# Fitting an antibody to a bacterial STAS domain

Where a helix ends and a strand begins, a protein can expose an awkward mixture of backbone groups, small nonpolar patches and charged side chains. A binder has to cover the greasy parts while compensating any polar group it strips of water. That was the problem facing an antibody Fv at this site on a bacterial STAS domain-containing protein.

Target sequence: MAIIECQPDLDIAAAATLHRQLLDALQTQQPLEIDGRAVRKIHTAVLQLFLSLMNEAKARAVPVHWRNPSPALLEGARLLGLAEPLGLEPDAGSR

Starting Fv: VH: QVQLVQSGAEVKKPGASVKVSCKAFGYNFTSHNIHWVRQAPGQGLEWVGWISLYNGNTNYAQKFQGRVTMTRDTSISTAYMELSRLRSDDTAVYYCARFNWFRGNFDIWGQGTMVTVSS VL: DIQMTQSPSSVSASVGDRVTIACRASESISRYVNWYQQRPGKAPQLLIYASDNLQSGVPSRFSGSGSGTDFTLTINSLQPEDFATYYCQQYLSSPYTFGGGTKLEIK

A model of the two together, with the target as the first chain:
Amino acid sequence: MAIIECQPDLDIAAAATLHRQLLDALQTQQPLEIDGRAVRKIHTAVLQLFLSLMNEAKARAVPVHWRNPSPALLEGARLLGLAEPLGLEPDAGSR
Amino acid sequence: QVQLVQSGAEVKKPGASVKVSCKAFGYNFTSHNIHWVRQAPGQGLEWVGWISLYNGNTNYAQKFQGRVTMTRDTSISTAYMELSRLRSDDTAVYYCARFNWFRGNFDIWGQGTMVTVSS
Amino acid sequence: DIQMTQSPSSVSASVGDRVTIACRASESISRYVNWYQQRPGKAPQLLIYASDNLQSGVPSRFSGSGSGTDFTLTINSLQPEDFATYYCQQYLSSPYTFGGGTKLEIK
Repeated sequence: MAIIECQPDLDIAAAATLHRQLLDALQTQQPLEIDGRAVRKIHTAVLQLFLSLMNEAKARAVPVHWRNPSPALLEGARLLGLAEPLGLEPDAGSR
Repeated sequence: QVQLVQSGAEVKKPGASVKVSCKAFGYNFTSHNIHWVRQAPGQGLEWVGWISLYNGNTNYAQKFQGRVTMTRDTSISTAYMELSRLRSDDTAVYYCARFNWFRGNFDIWGQGTMVTVSS
Repeated sequence: DIQMTQSPSSVSASVGDRVTIACRASESISRYVNWYQQRPGKAPQLLIYASDNLQSGVPSRFSGSGSGTDFTLTINSLQPEDFATYYCQQYLSSPYTFGGGTKLEIK
């Protein structure tokens, strides 16, 4: 089982390390858990990285679970229209 | 509404092949995997394999390796399972099910296709 | 392959009873287990996902628990519509194996 604990500031500088972590986790062929509770800032490029991860996980049949996505993570996903493809729809009825 | 609709019942002789279809409605067909699960009369559920509707990759349970082929046609939102060299113990209801990536479960099931293999 | 062993294979119970169904994995699967209900002649339906999460639309009398190798499904205060067969399923790794099923019958 792979658990990725996100840093508070998910900026461009963090992206390469996060990308490597996510790819290594996918190679296990086991469910991946991403803990988003600490995220306070997230750059658009990192949201695109998570989208790329979701597409690769689908190709490898690896389930991806979010743990405790922070308000910043949820809002960033909504603003870019990525909530649904990232599995970050915290309240399907609120719209 | 999201649903999976399967082809009708089939009666086959031993040694023949069967191809079961599973058509998706109400969602982006390529955004999920389809798994196939069978159930012999009076028996439990048996996982057959999956196909990625994103890129066509497949994974089969070892007992079906070499006899099962799973394919998809994205233009008509349809997945297929073909089982060859049928034996009487292949008699079962064959289900397709959509895999929910973010919950790790089969949230939508087809109605099932009865395949009867008799001499 | 990860084997899932369900017990009991069948149980007789009355409306209003509390029933607990067990599922044991042959190795640790963390919380990656689902529970399905299958009524006669129907496709299975999801009840519980990831060990203890109730699927939308499923009555609160159903609950799940467990982590590691030992998992349970509990039905509090059985209703007539609950007489069905119940399956656990692991999704830690392919093949995504099912338990052998537990048939719940009216006494």

Every structure and outcome here reflects a prediction model's view of the interface, not a laboratory measurement. Binder residues carry H: or L: for the heavy or light chain, target residues have no prefix, and numbering is sequential along each chain.

## L:Y91F/L:Y96F

In CDR-L3, L:Y91 lay against P31 and hydrogen-bonded to H65, while L:Y96 grazed A61 and P63. Removing both hydroxyls gave much weaker computed binding. No reliable pose emerged, so the missing bond to H65 is only a possible cause. The start remained the running best.

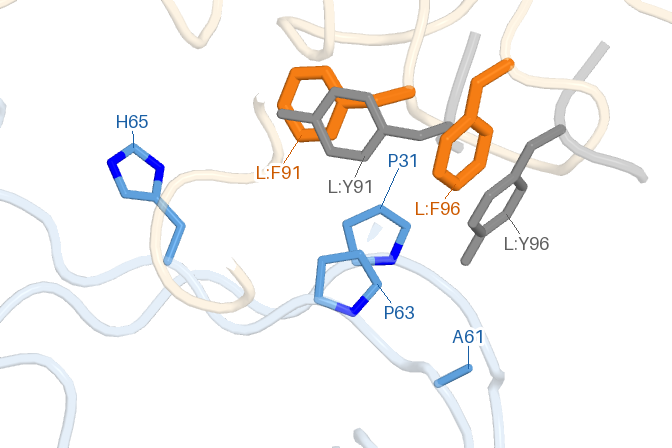
L:Y91F/L:Y96F, with old side chains gray, new ones orange, and target residues P31, A61, P63 and H65 blue. Each close-up shows one of several predicted models, with close polar atoms joined by dashes; some don't hold up in repeat predictions, and the text doesn't count them.

## H:Y54H/H:G104P

H:Y54 in CDR-H2 rested on helix residues N55 and A59, and H:G104 in CDR-H3 brushed P63 and H65. This design showed a large predicted loss of affinity and was dropped. Proline may have distorted the loop, but there was no dependable pose to check.

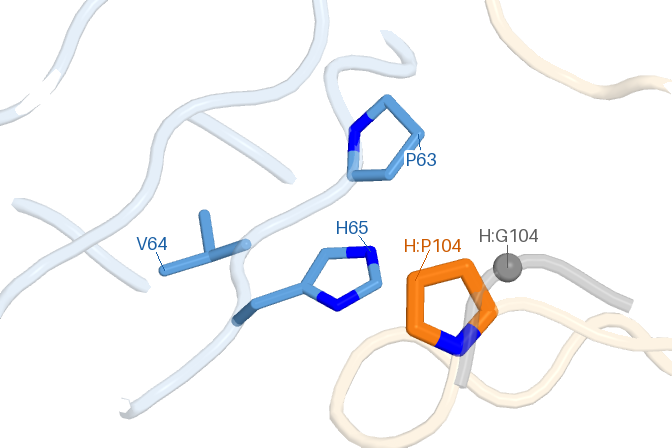
H:G104P beside target P63, V64 and H65.

## H:N55R/H:W101N

H:N55 in CDR-H2 touched A59. In CDR-H3, H:W101 covered K58, A61, V62 and P63 and paired its backbone with that of V64. Versus the running best, the design was predicted to bind far better, and both substitutions were kept.

H:R55 retained A59 and added a salt bridge to E56. H:N101 kept K58 and the V64 pairing while hydrogen-bonding to the V62 backbone. Nearby, H:S31 and H:N33 gained hydrogen bonds to K58, and H:Y54 left A59. Trading a bulky ring for a small amide may have let the heavy chain settle closer, though neither substitution was tested alone.

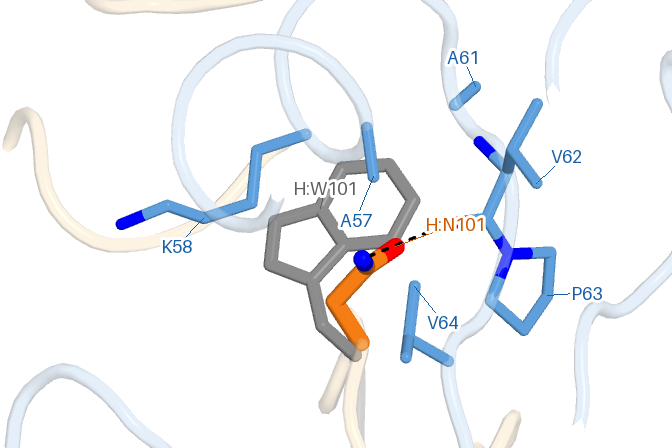
H:W101N among target A57, K58, A61, V62, P63 and V64.

## L:Y32M/L:L92H

L:Y32 in CDR-L1 spanned M1, P31, E33 and H65 and hydrogen-bonded to E33, while L:L92 in CDR-L3 met Q30. These substitutions greatly weakened modelled binding and were discarded. Methionine reached only M1 and P31, histidine made glancing contacts, and L:Y91 lost its P31 packing and H65 hydrogen bond. The light chain's grip seems to have loosened broadly.

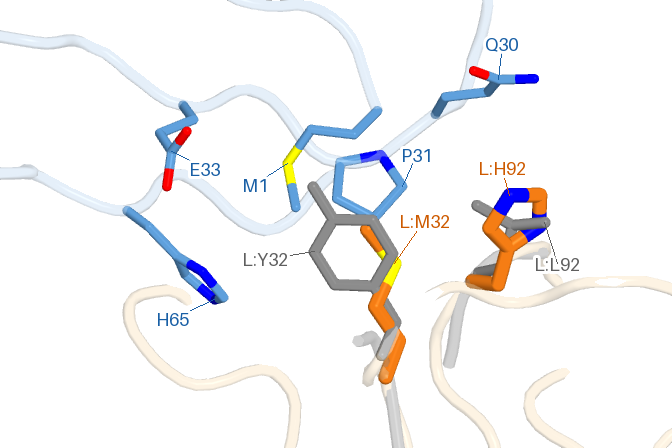
L:Y32M/L:L92H with target M1, Q30, P31, E33 and H65.

## L:Y32V/L:Y49F

The same CDR-L1 tyrosine became valine, and framework residue L:Y49, which had no stable contact, became phenylalanine. The prediction was impaired binding, so the running best stood. Valine kept M1 and P31 but was probably too short for E33 and H65. A salt bridge between H:R103 and D91 also disappeared.

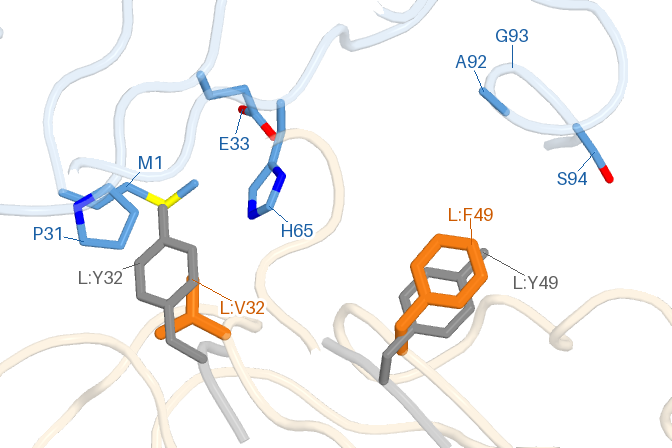
L:Y32V/L:Y49F with target M1, P31, E33, H65 and A92 to S94.

## L:Y32W/L:Y49W

Next, both tyrosines, one well engaged and one idle, became tryptophan. The predicted effect was about neutral, and neither was adopted. L:W32 lay against P31, E33 and H65, and L:W49 also reached H65. An aromatic face may matter more than the hydroxyl at L:32, although the added contact could have masked a cost.

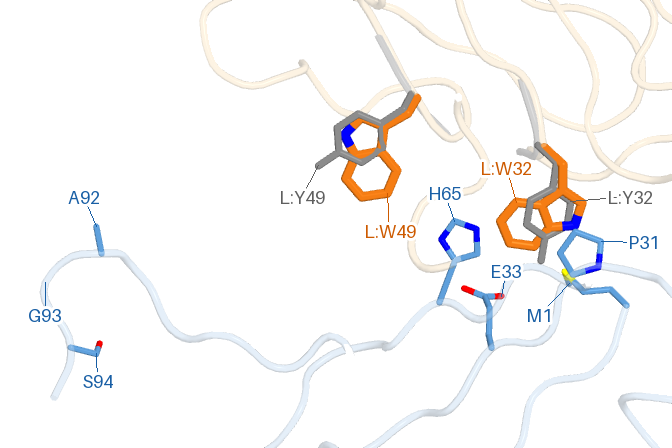
L:Y32W/L:Y49W with target M1, P31, E33, H65 and A92 to S94.

## H:Y54E/L:S94M

In the running best, neither H:Y54 nor CDR-L3's L:S94 held a lasting contact. Computed binding was tighter, and this design became the running best.

H:E54 formed a salt bridge with K58, which also gained a hydrogen bond from the H:T30 backbone. L:M94 only skimmed A61, and L:Y96 lost a hydrogen bond to that residue's backbone. Pairing a carboxylate with the lysine is the likelier source of the gain, but a share for methionine cannot be excluded.

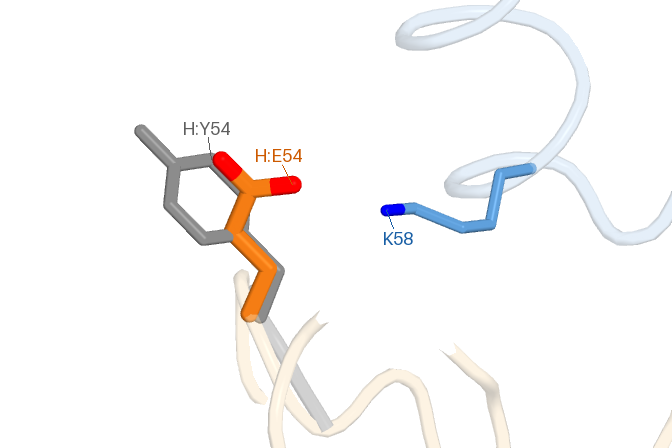
H:Y54E beside target K58.

## H:N100H/H:D107V

These CDR-H3 residues had no consistent target partners. Compared with the running best, the design showed essentially no change in predicted affinity and was set aside. H:H100 stayed unengaged and H:V107 grazed S94. New packing of H:F102 on V64 and L:M94 on A61 apparently added little.

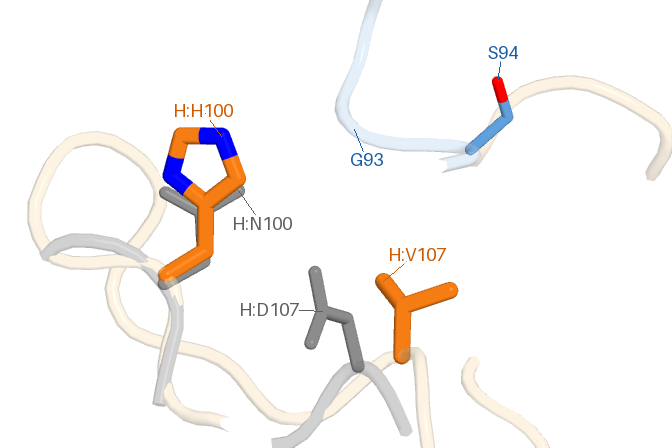
H:N100H/H:D107V with target G93 and S94.

## H:S52W/L:R31L

H:S52 in CDR-H2 lightly touched A59, and L:R31 in CDR-L1 formed a salt bridge with E33. The pair was predicted to bind worse and was rejected.

Tryptophan pressed against A59 and L:M94 against A61, while leucine let go of E33. The H:E54–K58 and H:R55–E56 salt bridges vanished, as did the H:T30 bond to K58. The large ring plausibly pushed the helix away from these polar partners.

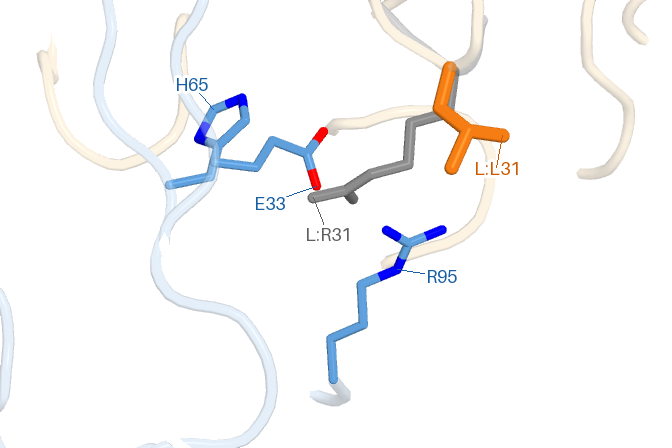
L:R31L with target E33, H65 and R95.

## H:S31D/L:R31K

H:S31 in CDR-H1 bonded to K58 through its backbone, and L:R31 paired with E33. The substitutions left modelled binding much as it was and were not kept. Aspartate preserved the bond, which needs no particular side chain. Lysine missed E33 and sat near the positively charged R67, with no evident net penalty.

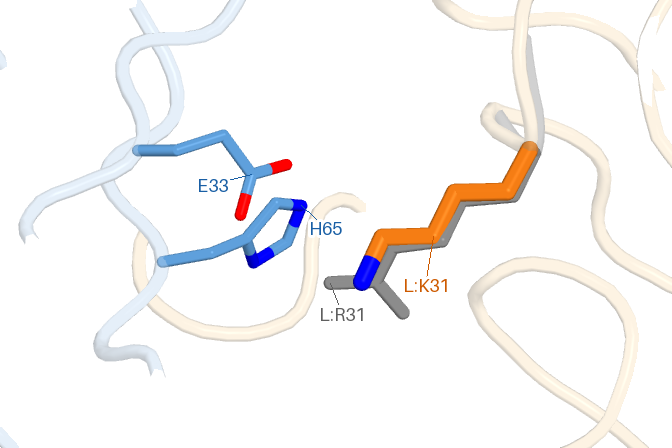
L:R31K with target E33 and H65.

## H:N28T/H:H32Y

In CDR-H1, H:N28 had no regular contact and H:H32 just reached K58. Predicted binding was essentially unaltered, and the running best stayed. Threonine remained unengaged and tyrosine merely brushed K58, suggesting that both side chains were peripheral.

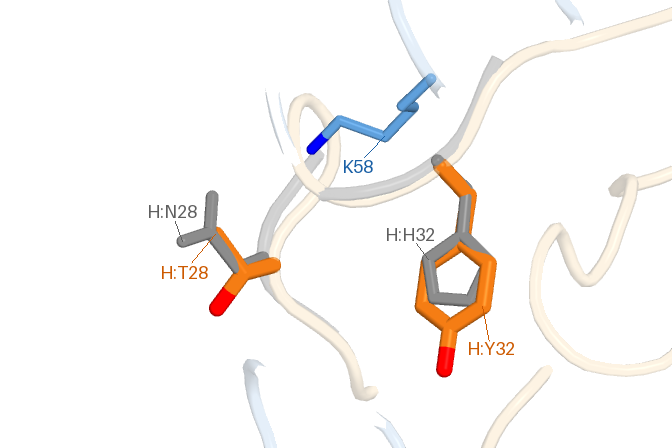
H:N28T/H:H32Y with target K58.

## H:R103N/L:Y32I

H:R103 in CDR-H3 formed a salt bridge with D91, while L:Y32 covered M1, P31, E33 and H65. The computed effect was unfavorable, so both originals stayed. Asparagine gave up D91 and only grazed H65. Isoleucine held just M1 and P31, and L:R31 lost E33. This echoed the other nonaromatic replacements at L:32, though losing D91 may also have contributed.

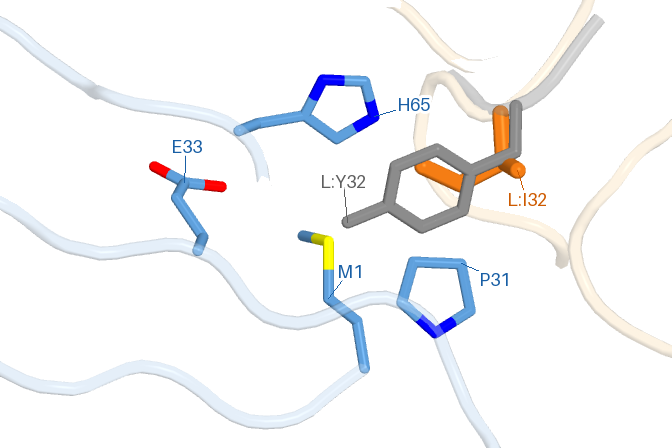
L:Y32I with target M1, P31, E33 and H65.

## H:S31D/H:N100H

This design recombined earlier substitutions at H:S31, whose backbone bound K58, and the unengaged H:N100. Computed binding was about the same, and neither was carried forward. H:D31 kept the backbone bond while approaching the like-charged E84, and histidine again found no partner. Both positions appeared tolerant.

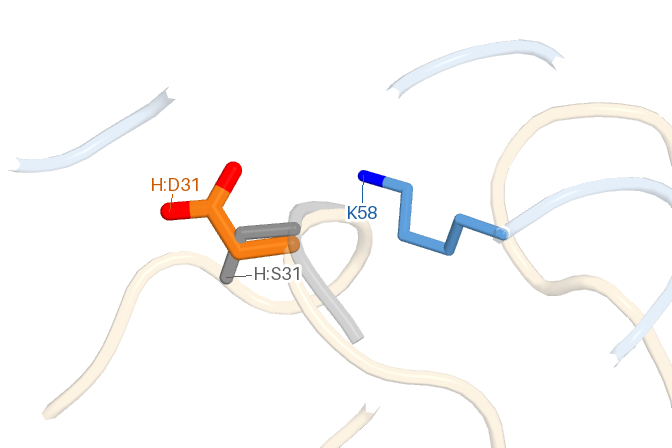
H:S31D beside target K58.

## H:R55I/L:R31S

H:R55 paired with E56 and leaned on A59, while L:R31 paired with E33. Replacing both arginines brought no clear change in predicted affinity, and the running best stood. Isoleucine only brushed A59, serine made no stable contact, and H:N101 lost its packing on K58. The contacts do not explain this tolerance, but exposed salt bridges often earn little because water competes for the charges.

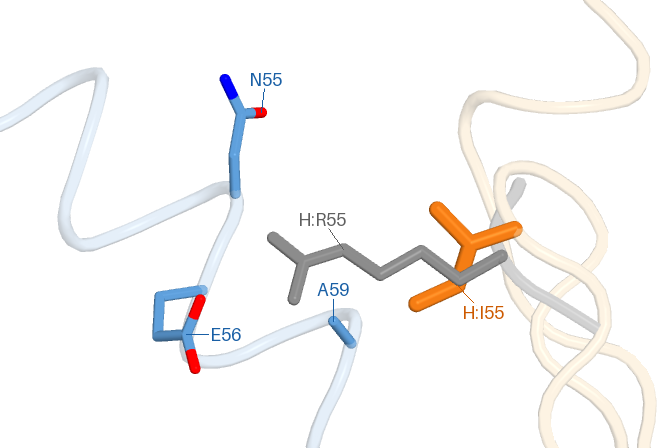
H:R55I with target N55, E56 and A59.

## L:R31G/L:Y49F

L:R31 still paired with E33, and L:Y49 now lightly touched D91 and S94. The design was predicted to bind about equally well and was not adopted. Glycine lost the salt bridge and phenylalanine skimmed G93, again suggesting that this arginine was dispensable.

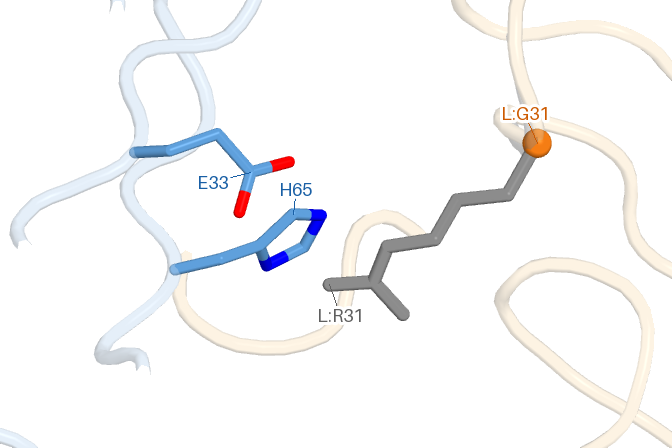
L:R31G with target E33 and H65.

## The final design: H:Y54E/H:N55R/H:W101N/L:S94M

The overall best carried these four substitutions and was predicted to bind far better than the start, with a confidently modelled interface.

Final Fv: VH: QVQLVQSGAEVKKPGASVKVSCKAFGYNFTSHNIHWVRQAPGQGLEWVGWISLERGNTNYAQKFQGRVTMTRDTSISTAYMELSRLRSDDTAVYYCARFNNFRGNFDIWGQGTMVTVSS VL: DIQMTQSPSSVSASVGDRVTIACRASESISRYVNWYQQRPGKAPQLLIYASDNLQSGVPSRFSGSGSGTDFTLTINSLQPEDFATYYCQQYLSMPYTFGGGTKLEIK

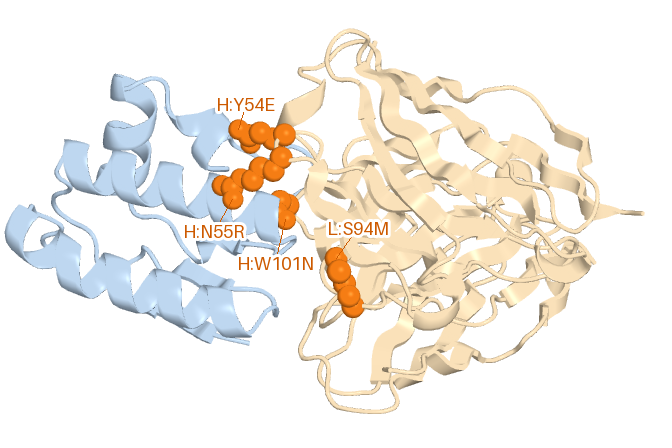
The whole final complex, with the target pale blue, the binder pale orange and the substituted side chains as orange spheres.

## What this target wants

The predictions favor a heavy chain that meets the helix end and following strand with polar groups. K58 was the focus, engaged by H:T30, H:S31, H:N33 and an acidic side chain at H:54. A small amide at H:101 suited the exposed V62 backbone. Around them, aromatic H:W50 covered R60 and A61, H:F99 covered P63, and H:F102 met M54 and P85 to G87, although these three were never varied.

On the light chain, the predictions favor an aromatic ring at L:32, broad enough to span P31, E33 and H65, and keeping the CDR-L3 tyrosines. The arginines at L:31 and H:55 looked optional, whereas H:R103 opposite D91 is safer retained.

They argue against aliphatic residues at L:32 and, more tentatively, against bulk at H:52 or proline at H:104. Since every substitution came with a partner, the firmest lessons are those that recurred: the preference for a ring at L:32 and the freedom at L:31.